Questions about a nanobody against a STAS/SEC14 domain-containing protein

The target is a STAS/SEC14 domain-containing protein from Erythrobacteraceae: MGADMASLAPTFTVTRDDARREVHYALTGLFTIEAIDRFFEELRRVAGPFMEDRKGFRAIGDLRQYSVQPRDVAERMQMSQDISAKVGVTKMAIVYSSVLQMQQLRRVSNALDMGYFTEMAEALDWLRKD

The starting nanobody, numbered sequentially along its chain: QVQLVESGGGLVQPGGSLRLSCVASGFTFSSTTIIVMGWFRQAPGKEREGLSRIINFFPSFTSYSDSVKGRFTISRDNAKNTVYLQMNSLKPEDTAVYYCARERSATSADDEYDYWGQGTQVTVSS

Structure prediction before any mutation:
Amino acid sequence: MGADMASLAPTFTVTRDDARREVHYALTGLFTIEAIDRFFEELRRVAGPFMEDRKGFRAIGDLRQYSVQPRDVAERMQMSQDISAKVGVTKMAIVYSSVLQMQQLRRVSNALDMGYFTEMAEALDWLRKD
Amino acid sequence: QVQLVESGGGLVQPGGSLRLSCVASGFTFSSTTIIVMGWFRQAPGKEREGLSRIINFFPSFTSYSDSVKGRFTISRDNAKNTVYLQMNSLKPEDTAVYYCARERSATSADDEYDYWGQGTQVTVSS
């Protein structure tokens, strides 16, 4: 058992770059449904102006410290990713550190340009093309 | 079979309030199914106008047309399979038949609606 339970504590940040019309988020640790729903609430609050003006925006998630999640949390995250195009996301970059994380996060989408990276700099370069 | 039934319309004085309900059957609002619902209105001789929509996901996302923003509020109650439109500060130009509708797809950028209710009349008059 010896896992560092403090390093598994769920944390998140969400910020908005108005000039670039980008939403940047980071998730760390192991989430419960309650904790991931608090992240979605903050995401809606921060991204709200972009969702309301419907001019489109881009998103980048730093998930390099995001643990492999329980099934219910992973499914809830997939639902959130599934509606991203509906709420105005045109391009989304995910930065990950392990294959298992990526397997939980990988999406097939016809409406959203998704990119998966192991380095933040590559993700940002890709996100900002076009 | 998908059905949407509006209720709560009627005659109200300018400045008044009404709450419309849209009860859905043939599908279920739940936290595990993403569904997008909208409210529309149509006055005689005018084109149908989109007013508001709600994405049935936690937390729900709502949007409004400029003509109703700040006066109307869309909400949902999953347990009752119902979407509401709270209409405040009503004006004579709000007089119309009001419809609720469900979007064809919750996961595309396409905003087409493929199921519609029969409508409920709202009349704002002195």

All structures and outcomes here come from comparing computer-predicted complexes, and none is measured.

The first candidate gives the nanobody aspartate in place of Glu103, proline in place of Ala106 and lysine in place of Thr107, all in its CDR3 loop. Glu103 forms a salt bridge with the target's Lys86, Ala106 grazes that region, and Thr107 rests on the target's Asp82. Is predicted binding up, down or flat?

Up, and this becomes the current lead. Asp103 keeps the bridge, Pro106 stays peripheral, and Lys107 adds a bridge to Asp82. That new charge pair is a plausible cause, though no substitution is tested alone.

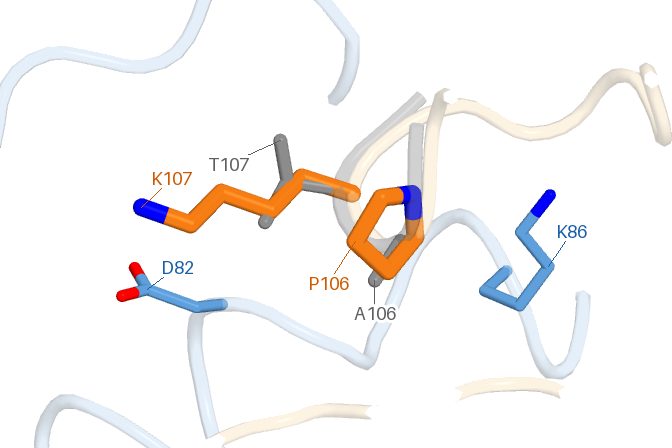
Lysine in place of Thr107 and proline in place of Ala106 near the target's Asp82 and Lys86, with old side chains gray, new ones orange and target residues blue. Only one of the repeated predictions is pictured each time, with dashes for its possible hydrogen bonds; some don't hold up in repeat predictions, and the text doesn't count them.

In CDR2, Pro59 lies against the target's Phe40, Glu41 and Arg44. Should I expect glycine in its place to change binding?

No, predicted binding stays about the same, and the lead stands. Gly59 only brushes Arg44, suggesting that the proline's packing is dispensable.

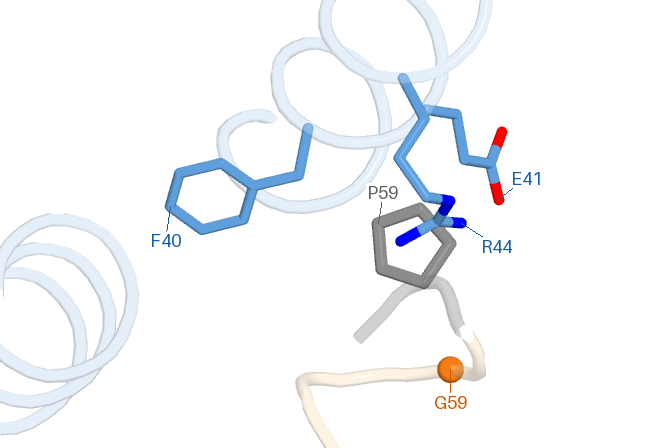
Glycine in place of Pro59, beside the target's Phe40, Glu41 and Arg44.

The nanobody's Phe58 leans on the target's Asp37. With threonine in its place, is modelled binding tightened or loosened?

Seemingly neither, so the lead stays. Thr58 just skims the target's Asp37, Phe40 and Arg76, so the ring appears to add little in this design.

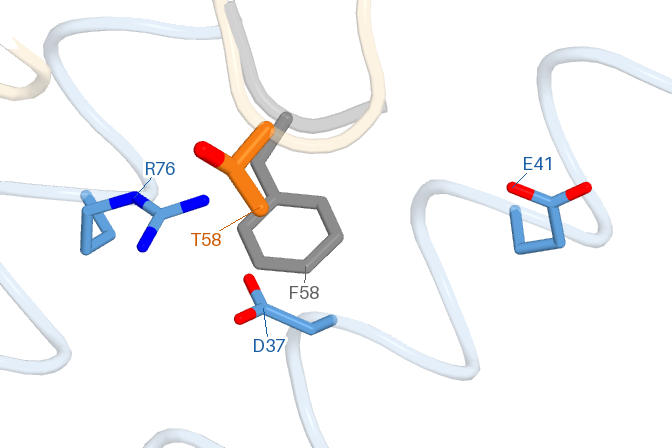
Threonine in place of Phe58, near the target's Asp37, Glu41 and Arg76.

Ile34 in CDR1 and Phe57 in CDR2 both touch the target's Met79 and Ile83, while Asp103 pairs with its Lys86. What do tyrosine in place of Ile34, tryptophan in place of Phe57 and glycine in place of Asp103 do to predicted affinity?

They reduce it sharply and are dropped. The candidate cannot be placed reliably on the target, so crowding by larger rings and loss of the bridge are only guesses at the cause.

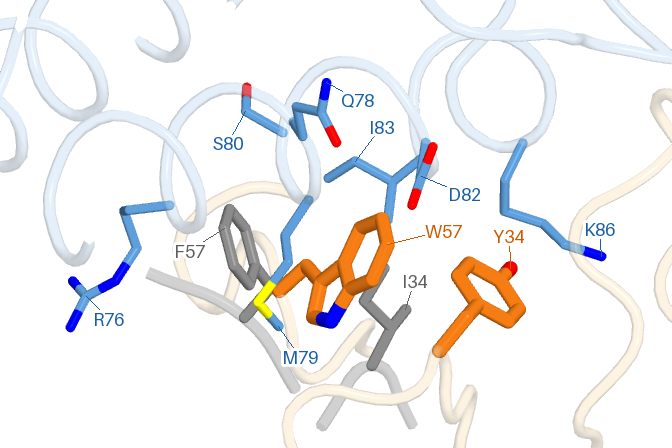
Tryptophan in place of Phe57 and tyrosine in place of Ile34, overlaid on the earlier pose near the target's Met79, Ile83 and Lys86.

Phe57 covers the target's Arg76, Met79, Ser80 and Ile83, Pro59 meets its Phe40 helix, and Ala109 grazes its Ala85. Is a candidate with leucine in place of Phe57, glycine in place of Pro59 and threonine in place of Ala109 predicted to outperform the current lead?

No, it underperforms by far. Leu57 reaches only Met79 and Ile83, Gly59 makes little contact, and Thr109 settles on Ala85. Since Gly59 alone is tolerated, the lost aromatic ring is a reasonable suspect, but Thr109 or the combination could be responsible.

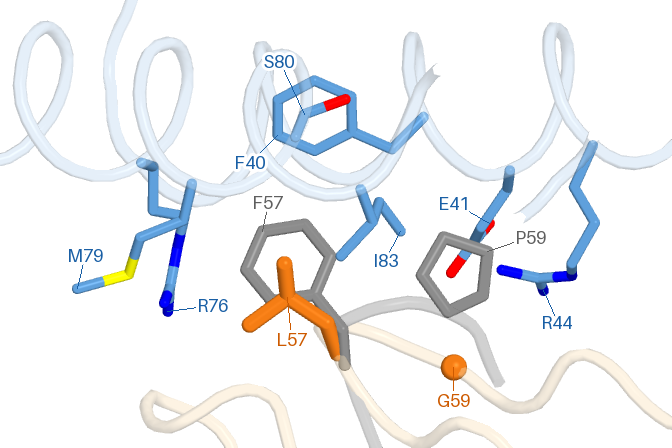
Leucine in place of Phe57 and glycine in place of Pro59, near the target's Phe40, Arg44, Met79 and Ile83.

Phe58 touches the target's Asp37, while Asp103 and the backbone of Ser108 hold the target's Lys86. With tyrosine in place of Phe58, isoleucine in place of Asp103 and glycine in place of Ser108, does computed binding go up, go down or stay flat?

Far down, and the lead is unchanged. No trustworthy pose emerges to explain it, although this is another steep fall involving removal of the acid at position 103.

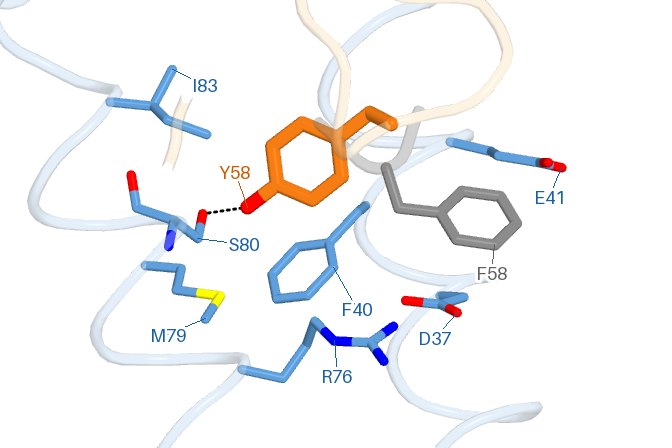
Tyrosine in place of Phe58, near the target's Asp37, Phe40 and Arg76.

The nanobody's Ser60 makes a backbone hydrogen bond to the target's Arg44. Should I expect glutamate in its place to leave binding intact?

Yes, it is predicted to be about the same, and is not adopted. Glu60 keeps the bond, which needs no particular side chain, and gains no salt bridge.

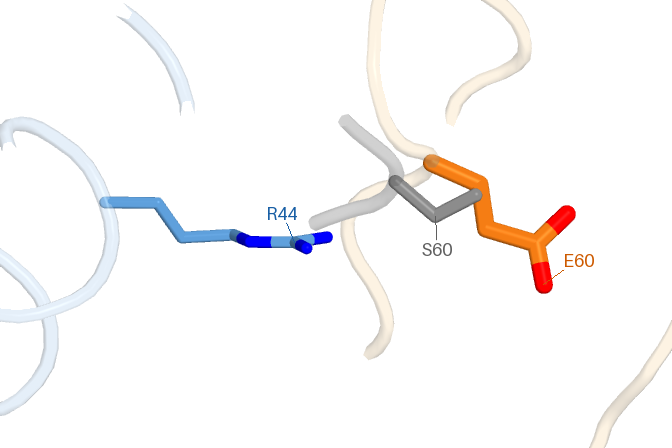
Glutamate in place of Ser60, beside the target's Arg44.

Ile34 sits on the target's Met79 and Ile83, and Ile55 on its Lys86. With leucine in place of Ile34 and tyrosine in place of Ile55, is predicted binding tightened or loosened?

Loosened, by the look of it, so neither is kept. Leu34 shifts to the target's Asp82 and Ile83, and Tyr55 spreads over its Ile83, Lys86 and Val87. The nanobody's Val36, Phe57 and Pro59 each lose a contact, so the new shapes may displace useful neighbors.

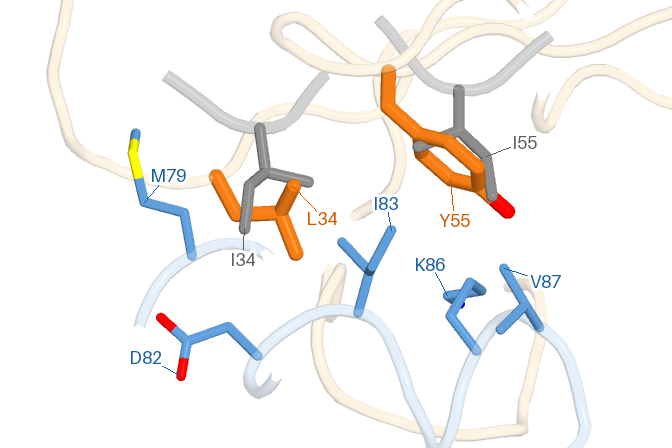
Tyrosine in place of Ile55 and leucine in place of Ile34, near the target's Met79, Ile83, Lys86 and Val87.

Ser108 bonds through its backbone to the target's Lys86. Excuse the basic question, but what does aspartate in its place do to predicted affinity?

It leaves it essentially alone, and the lead stays. Asp108 makes the same bond without a salt bridge, so merely placing an acid near the lysine seems insufficient.

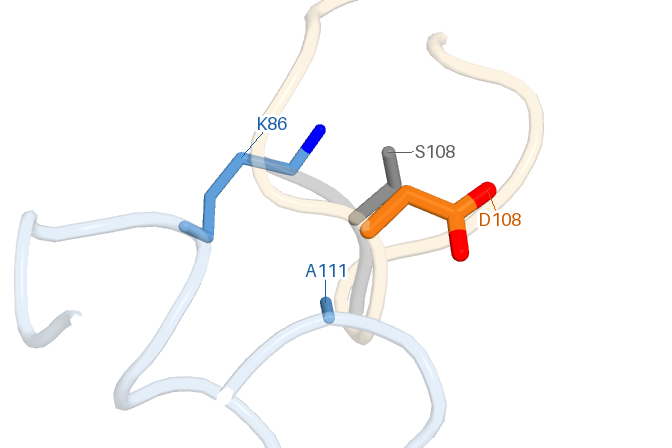
Aspartate in place of Ser108, near the target's Lys86 and Ala111.

Near that backbone bond and the lightly touching Ala109, the nanobody's Asp111 bridges the target's Arg54 and Lys86. Do arginine in place of Ser108, threonine in place of Ala109 and glycine in place of Asp111 beat the current lead in predicted binding?

No, they fall far short. Arg108 keeps the backbone bond and Thr109 meets the target's Ala85, but Gly111 loses both bridges. Removing an acid while adding a base probably suits this positive patch poorly.

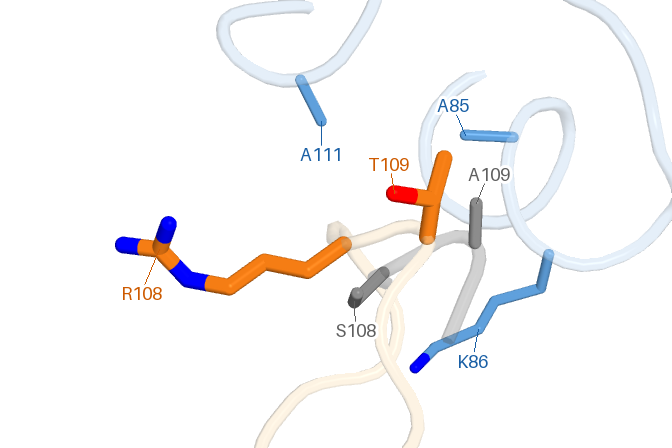
Threonine in place of Ala109 and arginine in place of Ser108, near the target's Ala85, Lys86 and Ala111.

Pro59 rests on the target's Phe40, Glu41 and Arg44, and the backbone of Ser105 bonds to the target's Lys86. With glycine in place of Pro59 and asparagine in place of Ser105, is predicted binding up, down or flat?

Up, and both enter the lead. Asn105 keeps the bond and Gly59 hardly touches the target. The backbone bond to Arg44 passes from the nanobody's Ser60 to Phe58, and its Ala109 settles on the target's Ala85. Gly59 alone is neutral, so Asn105 seems to matter, by itself or with the glycine, perhaps by adjusting loop shape.

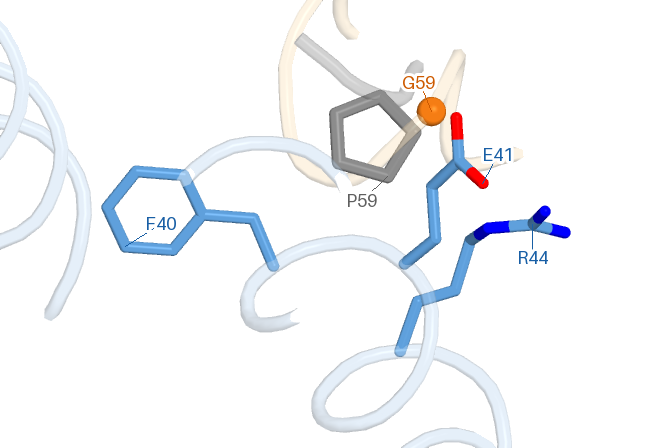
Glycine in place of Pro59, facing the target's Phe40, Glu41 and Arg44.

Phe61 in CDR2 presses against the target's Arg44 and Met51. Should I expect isoleucine in its place to change binding?

Yes, for the better in the prediction, and it joins the lead. Ile61 keeps both partners, while the nanobody's Phe57 trades the target's Met79 for Leu43, and Phe58 reaches the target's Asp37. A smaller hydrophobic side chain may let the loop seat more comfortably.

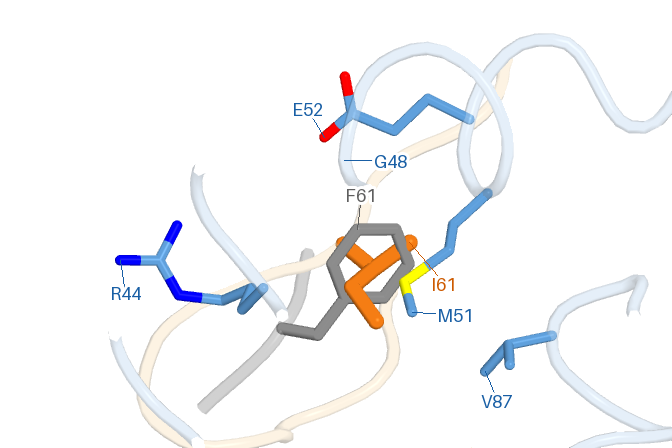
Isoleucine in place of Phe61, near the target's Arg44, Met51 and Val87.

Ile61 touches the target's Arg44 and Met51, Lys107 bridges its Asp82, and Ala109 meets its Ala85. With phenylalanine in place of Ile61, threonine in place of Lys107 and proline in place of Ala109, is modelled binding tightened or loosened?

Loosened, it seems, and the lead holds. Phe61 undoes the preceding repacking and Thr107 loses the bridge, which together probably outweigh Pro109's added contact with the target's Ala111.

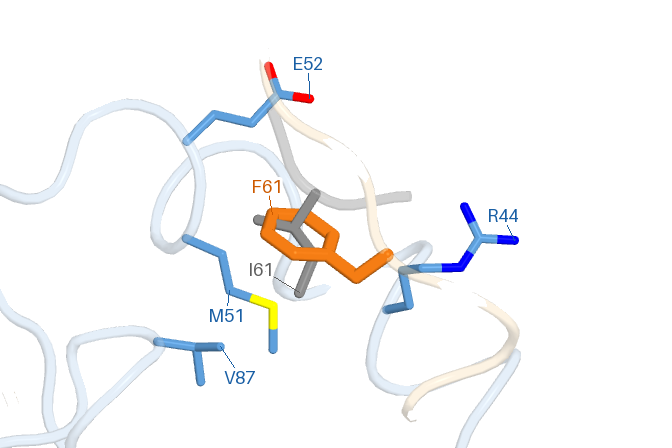
Phenylalanine in place of Ile61, near the target's Arg44, Met51 and Val87.

Asp103 and Asp111 both pair with the target's Lys86, Asp111 also with its Arg54, and Pro106 makes only glancing contact. What do isoleucine in place of Asp103, aspartate in place of Pro106 and tryptophan in place of Asp111 do to predicted affinity?

They reduce it greatly and are discarded. Neither Ile103 nor Trp111 finds a stable partner, and Asp106 merely brushes the target's Ala111. The lost salt bridges are the likeliest cause.

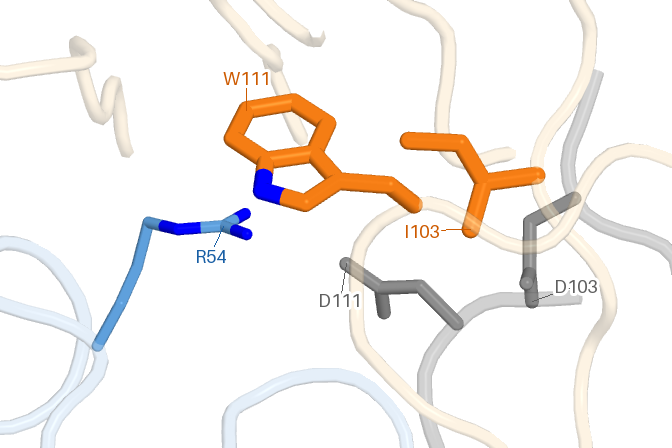
Tryptophan in place of Asp111 and isoleucine in place of Asp103, with the target's Arg54 and the old binder overlaid on the new pose.

Asp111 bridges the target's Arg54 and Lys86. With serine in its place and nothing else changed, is the candidate predicted to outperform the current lead?

No, it underperforms. Ser111 offers only a hydrogen bond to Lys86, and the nanobody's Thr62 and Ser63 lose their bonds to the target's Glu52. This isolates position 111 and suggests that polarity cannot stand in for negative charge.

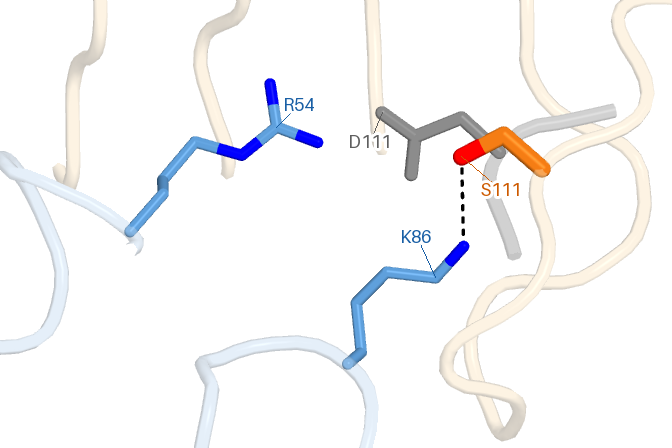
Serine in place of Asp111, beside the target's Arg54 and Lys86.

Phe58 now lies across the target's Asp37, Phe40 and Glu41, with Lys107 on its Asp82 and Ala109 on its Ala85. Do asparagine in place of Phe58, threonine in place of Lys107 and proline in place of Ala109 send predicted binding up, down or neither?

Down, so none is kept. Asn58 hydrogen-bonds to the target's Asp37 and Arg44, and Pro109 reaches its Ala111, but the Asp82 bridge disappears. Both candidates combining Thr107 with Pro109 lose ground, so the asparagine may not be at fault.

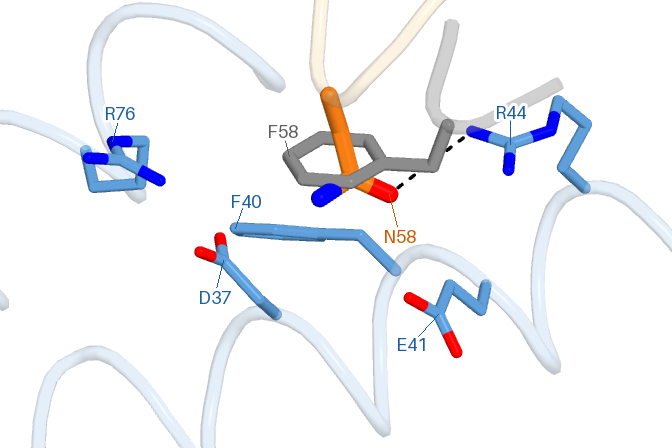
Asparagine in place of Phe58, near the target's Asp37, Phe40 and Arg44.

Phe57 nestles among the target's Phe40, Leu43, Arg44, Ser80 and Ile83, Thr62 bonds to its Glu52, and Asp111 bridges its Arg54 and Lys86. Should I expect glycine in place of Phe57, asparagine in place of Thr62 and tyrosine in place of Asp111 to change binding?

Yes, the prediction is much worse, and the lead stands. Gly57 scarcely touches the target, Asn62 has no lasting contact, and Tyr111 meets Lys86 without a salt bridge. Hydrophobic packing and charge pairing probably both suffer.

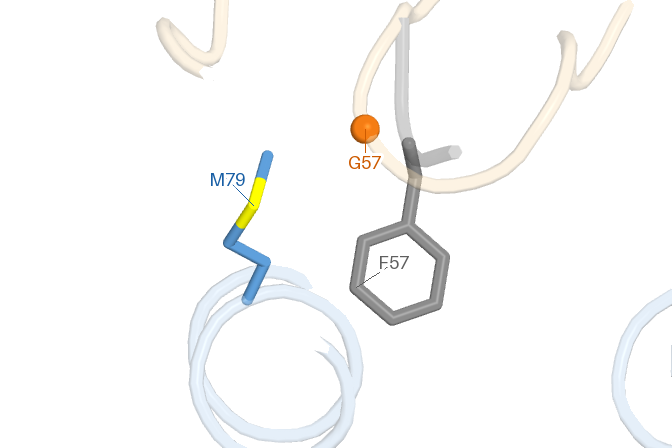
Glycine in place of Phe57 near the target's Met79, with the old binder overlaid on the new pose.

Which design comes out best?

The lead carrying Gly59, Ile61, Asp103, Asn105, Pro106 and Lys107 has a confidently modelled interface and is predicted to bind far better than the start: QVQLVESGGGLVQPGGSLRLSCVASGFTFSSTTIIVMGWFRQAPGKEREGLSRIINFFGSITSYSDSVKGRFTISRDNAKNTVYLQMNSLKPEDTAVYYCARDRNPKSADDEYDYWGQGTQVTVSS

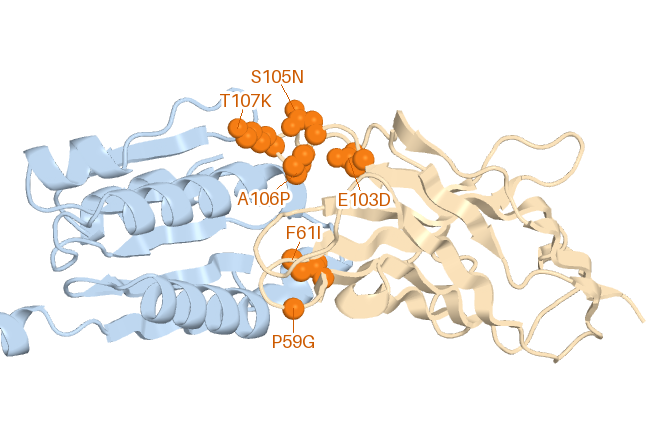
The final complex, with the target pale blue, the nanobody pale orange and side chains that differ from the start as orange spheres.

What does this target want from a binder?

The predictions favor matched charges in CDR3: aspartate at 111 for the target's Arg54 and Lys86, an acid at 103 for that same lysine, and lysine at 107 for its Asp82. Only position 111 is tested alone. In CDR2 they favor phenylalanine at 57, between the target's Phe40 and Ile83, on evidence from combined substitutions, and isoleucine over phenylalanine at 61, against its Met51. Gly59 with Asn105 is also favored, while binder positions 58, 60 and 108 tolerate some change.

They argue against removing the CDR3 acids, shrinking or enlarging the side chain at 57, and combining leucine at 34 with a bulky tyrosine at 55.